User: How does this minibinder sit on its target, a PilT protein domain protein from Burkholderiaceae?

Target: MMRVLLDSHVYIWRVSKDRRMPARIRKSIDEAEQVYVSTATIWELSIKAARGKLEPRAAQALDELEAQPFIVLPVQLKHAKAVRDMPDLHRDPFDRLLVAQARTESLRFLTVDSELSEYLAETTEA

Starting design: MPPPPLSPERRARLKAEYEREKHRRKGLGPDEPIDMIAAAVLMTEQQESAKREGLTTAEFFSIMAEIFA

Here is the predicted structure of the unmutated complex.
């Protein structure tokens, strides 16, 4: 049983049906029992849409969030506190928050960012 | 029962309410990397209130993005 959290790019690629999504990530989403999208992602993308920086197909898909088969993961104080304890591996606060949420909620974080993947690999020892 | 459609008048009223909230929070240490994280927490809390008023998540974040963009 797999529970996954999408990074912001993976979410965009999925909802806009973008062929840039790696096949392994698409398969992980297709096989997951629960697919989460963070309110941090929704906020980040909504800002980009309002500034005209989001592709039209992705912006349209974002407006249809409630029709999508994803579970909205609220940002909570415990997630923000977890960010404080992370090393400064990556300066993007949204990406750091998503990693903290994935760890706190025990979700598999789906990303193509090698820096974030390396951090998670170092800290997820059995 | 689906929530009522978001009329132009109701959208304007909610936008004004949220702009006042943005100004109320002015002066919270904005120069730190965590400012976007704090904003995400606050937006999530406001989204819960907006749901009680019949806004969808997509509608709420669209309104807020216009204010902060």

Model: All structures and substitution effects here are computed, not measured. The binder docks through its second and third helices. Its Met43, Phe61, Met64 and Phe68 gather around target Trp43, while its Met36 and Ile37 cover a patch around target Pro93. Binder Thr44 hydrogen-bonds to target Thr39, and binder Thr57 and Ala58 make backbone hydrogen bonds to target Glu66. Each trial modifies the baseline, the best design so far.

User: Does the Met43Phe variant hold the target more tightly?

Model: Seemingly not; its predicted grip loosens. Methionine on helix 2 rests against target Trp43, whereas the phenylalanine variant cannot be placed reliably. A rigid ring may fit there less easily than an aliphatic chain.

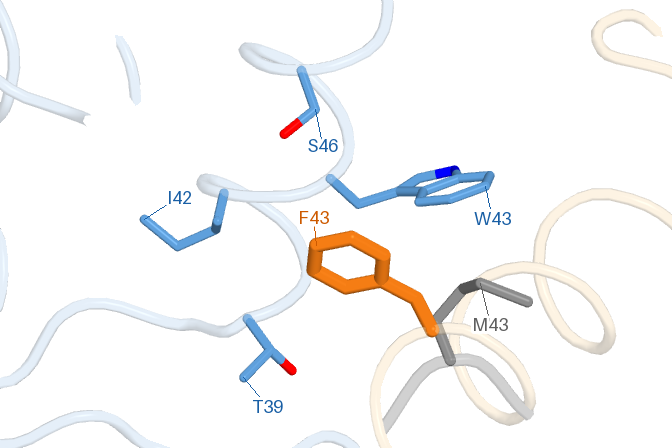
Met43Phe near target Trp43, with the old side chain gray, the new one orange and target residues blue. Throughout, dashed lines are the polar contacts of just the one model drawn; only those that persist from model to model count as bonds in the text.

User: Claim: Ala65Gly makes a better binder than the baseline. Agree or disagree?

Model: Agree, it is predicted to bind far better and becomes the baseline. Alanine on helix 3 presses against target Ser46; glycine only grazes target Ser46, Ile47 and Ala50. Binder Ala39 gains contact with target Trp43 and binder Phe68 with target Ile47, although binder Met64 leaves the tryptophan. Removing the methyl group probably lets the helices settle closer.

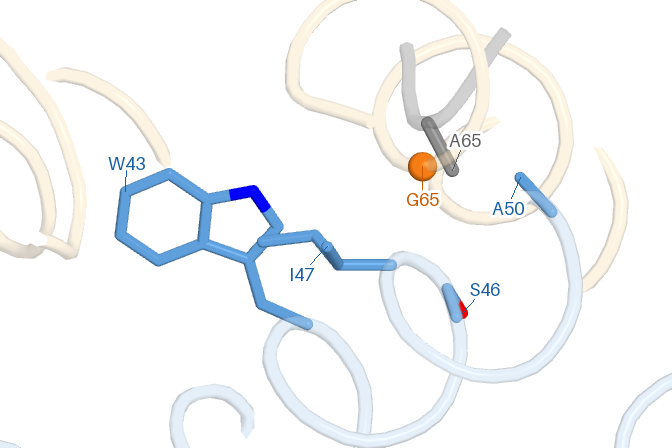
Ala65Gly beside target Ser46, Ile47 and Ala50.

User: Is Arg52Glu better, worse or the same for binding?

Model: Worse, by prediction. Neither side chain at this helix 2 position keeps a contact with the target, so the contacts don't explain the cost of reversing the charge.

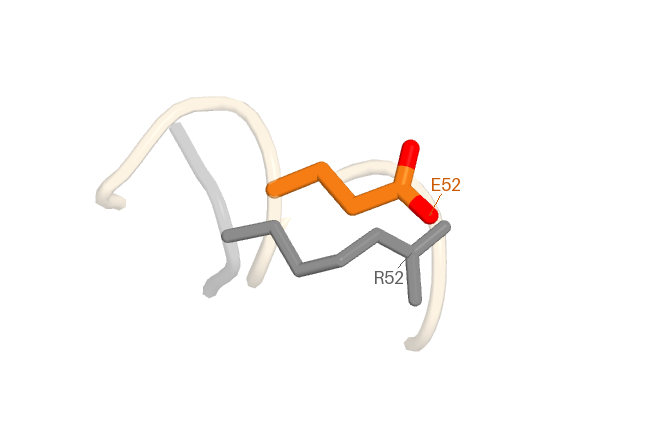
Arg52Glu, with no target residue close enough to draw.

User: Does Phe61Leu tighten the hold?

Model: Seemingly not; the modelled hold is far weaker. Phenylalanine on helix 3 lies against target Thr39, Ile42 and Trp43 and makes a backbone hydrogen bond to target Ser46. With leucine the docking is uncertain, suggesting that a smaller hydrophobic group cannot fill this patch.

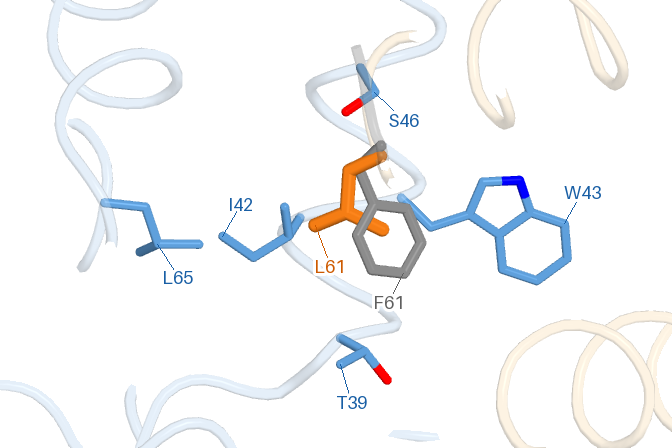
Phe61Leu among target Thr39, Ile42, Trp43 and Ser46.

User: Claim: Glu17Asp, Met43Leu and Leu55Ile together beat the baseline. Agree or disagree?

Model: Agree, predicted binding improves, and all three carry forward. Binder positions 17, on helix 1, and 55, in a loop, have no stable target contact before or after. Leu43 meets target Trp43 as methionine does. Binder Ala40 now joins it, and binder Thr44 gains a hydrogen bond to target Thr39. No single substitution can take the credit.

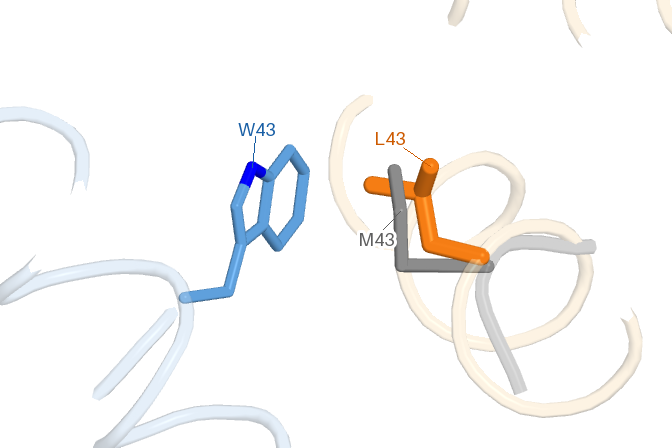
Met43Leu against target Trp43.

User: Is Ala39Tyr better, worse or the same?

Model: Far worse, as computed. Alanine on helix 2 sits against target Trp43, but tyrosine only skims it, and a new backbone hydrogen bond between binder Phe61 and target Ser46 does not compensate. The space seems to suit a small side chain.

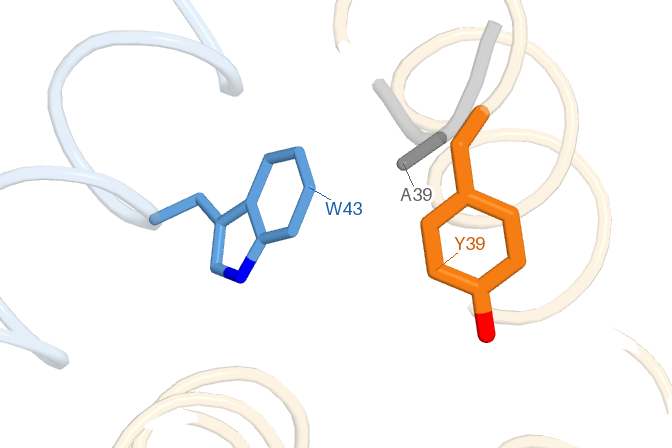
Ala39Tyr beside target Trp43.

User: Does Thr57Lys grip more tightly?

Model: Seemingly not; the expected grip loosens greatly. Threonine on helix 3 touches target Leu65 and makes a backbone hydrogen bond to target Glu66. Lysine leaves no dependable arrangement despite that nearby acid, perhaps because its long chain disrupts a close fit.

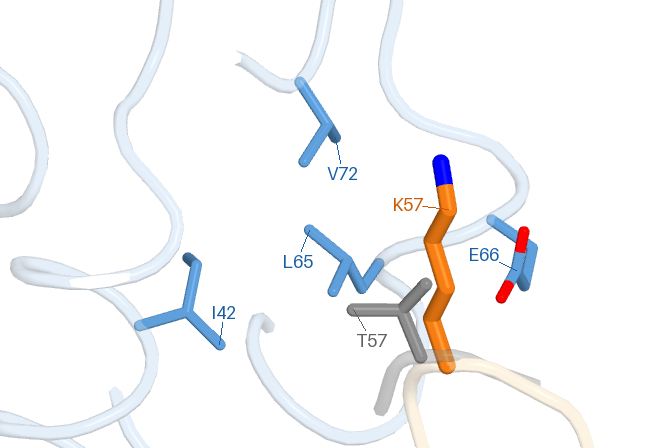
Thr57Lys near target Leu65 and Glu66.

User: Claim: Ala58Ser binds better than the baseline. Agree or disagree?

Model: Disagree; it is predicted to be about equal, so alanine stays. Serine on helix 3 keeps alanine's contact with target Asp63 and backbone bond to target Glu66, adding hydrogen bonds to that glutamate and the aspartate's backbone. These may merely repay the cost of taking a hydroxyl out of water.

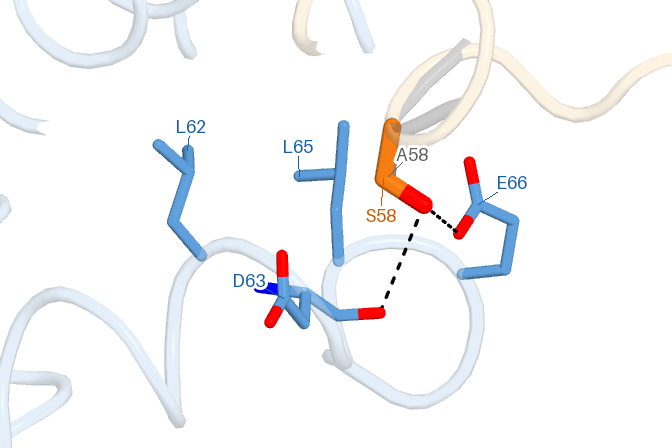
Ala58Ser beside target Asp63 and Glu66.

User: Is Gly65Leu better, worse or the same?

Model: Far worse, by prediction. Glycine brushes target Ser46, Ile47 and Ala50, while leucine yields no convincing complex. Since even alanine fares worse than glycine, a side chain here probably holds the helices apart.

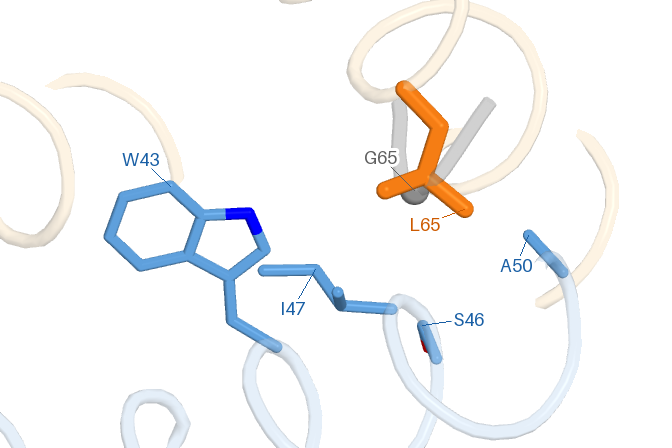
Gly65Leu facing target Ser46, Ile47 and Ala50.

User: Do binder substitutions Phe61Leu, Gly65Ala and Glu66Asn together strengthen the hold?

Model: Seemingly not; the predicted hold is much weaker. In the baseline, Phe61 covers target Thr39, Ile42 and Trp43, while the binder's Gly65 and Glu66 both graze target Ala50. The variant has no reliable placement. Leucine at 61 and alanine at 65 are each unfavorable in earlier comparisons, but asparagine's effect cannot be separated.

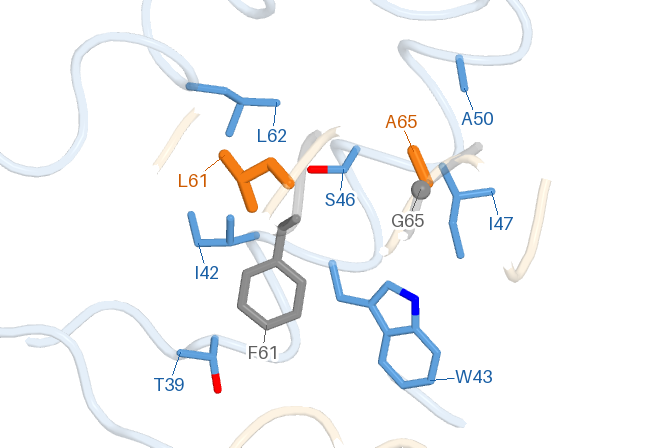
Phe61Leu and Gly65Ala near target Ile42, Trp43 and Ser46.

User: Claim: Val41Lys improves on the baseline. Agree or disagree?

Model: Agree, it is modelled to bind better and is carried forward. Valine on helix 2 leans on target Leu77, which lysine hardly touches. Binder Ile37 gains target Lys81 and Arg84, and binder Thr44 moves its hydrogen bond from target Thr39 to the backbone of target Val75. Binder Met36 loses target Phe94, and binder Ala40 loses target Trp43. The benefit may come from this repositioning of the helix.

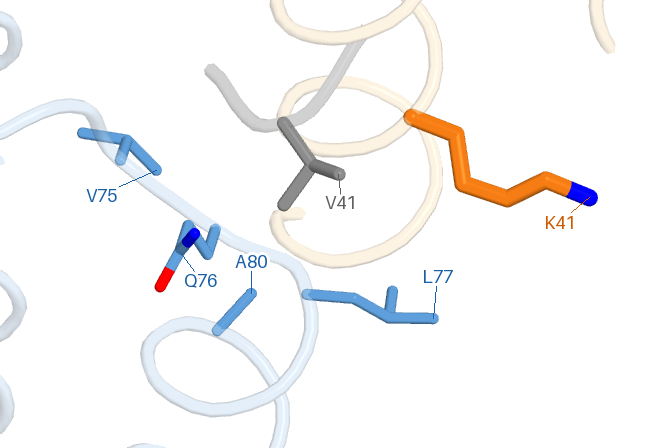
Val41Lys near target Val75, Gln76 and Leu77.

User: Is Gln47Leu better, worse or the same?

Model: Far worse, as predicted. Glutamine on helix 2 has no persistent target contact, yet with leucine the docking becomes uncertain. The contacts offer no explanation.

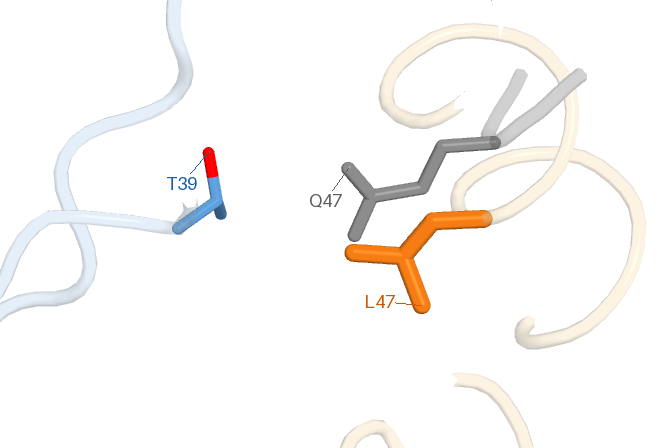
Gln47Leu near target Thr39.

User: Does Lys15Arg hold on more tightly?

Model: Seemingly not; its computed grip stays similar, and the baseline stands. Both residues are positively charged, and neither engages the target from helix 1.

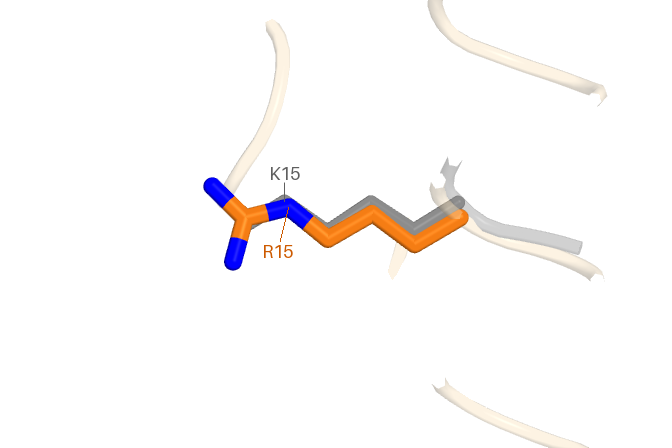
Lys15Arg, with no target residue within drawing range.

User: Claim: Thr44Ala is a better binder. Agree or disagree?

Model: Disagree; it is expected to bind far worse. Threonine on helix 2 hydrogen-bonds to the backbone of target Val75, which alanine only brushes. Binder Ile37 trades target Lys81 and Arg84 for Val83 and Leu97, and binder Met36 regains target Phe94. The hydroxyl probably anchors the helix in a way these greasy contacts cannot replace.

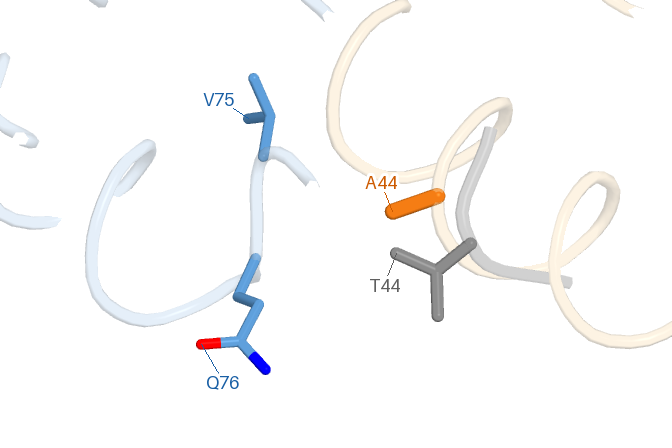
Thr44Ala beside target Val75 and Gln76.

User: Is Arg13Glu better, worse or the same?

Model: About the same in predicted binding, so it is not kept. Neither residue makes steady target contact from helix 1, which may be why this charge reversal is tolerated.

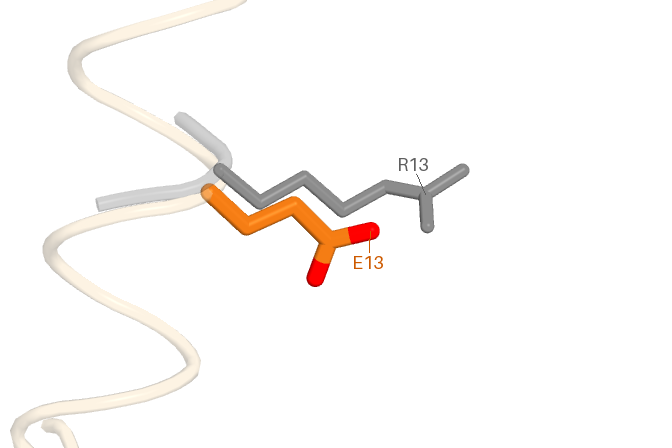
Arg13Glu, with no target residue near enough to show.

User: Does Ile67Arg give a tighter grip?

Model: Seemingly not; the predicted grip is far looser. Isoleucine on helix 3 has no lasting target contact, and the arginine variant cannot be docked with confidence. Contacts don't explain this, though a charge here might disturb the binder's own packing.

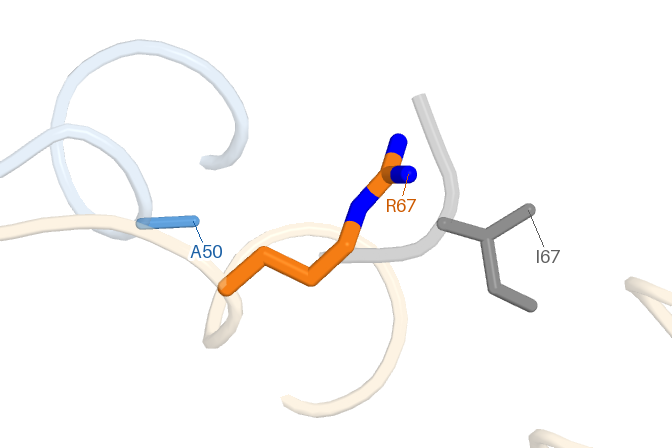
Ile67Arg laid onto the earlier design's pose, near target Ala50.

User: Which design is best overall?

Model: The one carrying Glu17Asp, Val41Lys, Met43Leu, Leu55Ile and Ala65Gly. It is predicted to bind far better than the start, with a confidently modelled interface.

Final design: MPPPPLSPERRARLKADYEREKHRRKGLGPDEPIDMIAAAKLLTEQQESAKREGITTAEFFSIMGEIFA

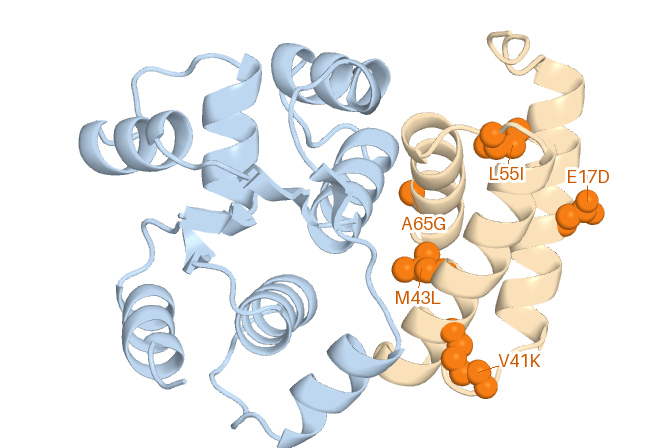
The final complex, with the target pale blue, the binder pale orange and side chains that differ from the start as orange spheres.

User: What does this target want from a binder?

Model: The predictions favor a close hydrophobic fit around target Trp43. On the binder, that means small Ala39, an aliphatic residue at 43 and aromatic Phe61, supported by Phe68, with glycine at 65 apparently allowing a close approach. On either side, they favor binder Thr44 bonding to the backbone of target Val75, and short residues at binder 57 and 58 making backbone bonds to target Glu66. Binder Met36 and Ile37 cover the patch around target Pro93 and Ala80, and lysine is preferred over valine at binder 41.

They disfavor bulk at binder 39 or 65, phenylalanine at 43, lysine at 57, and losing the ring at 61 or the hydroxyl at 44. They also favor keeping binder Gln47, Arg52 and Ile67, since a residue without steady target contacts is not necessarily free to change.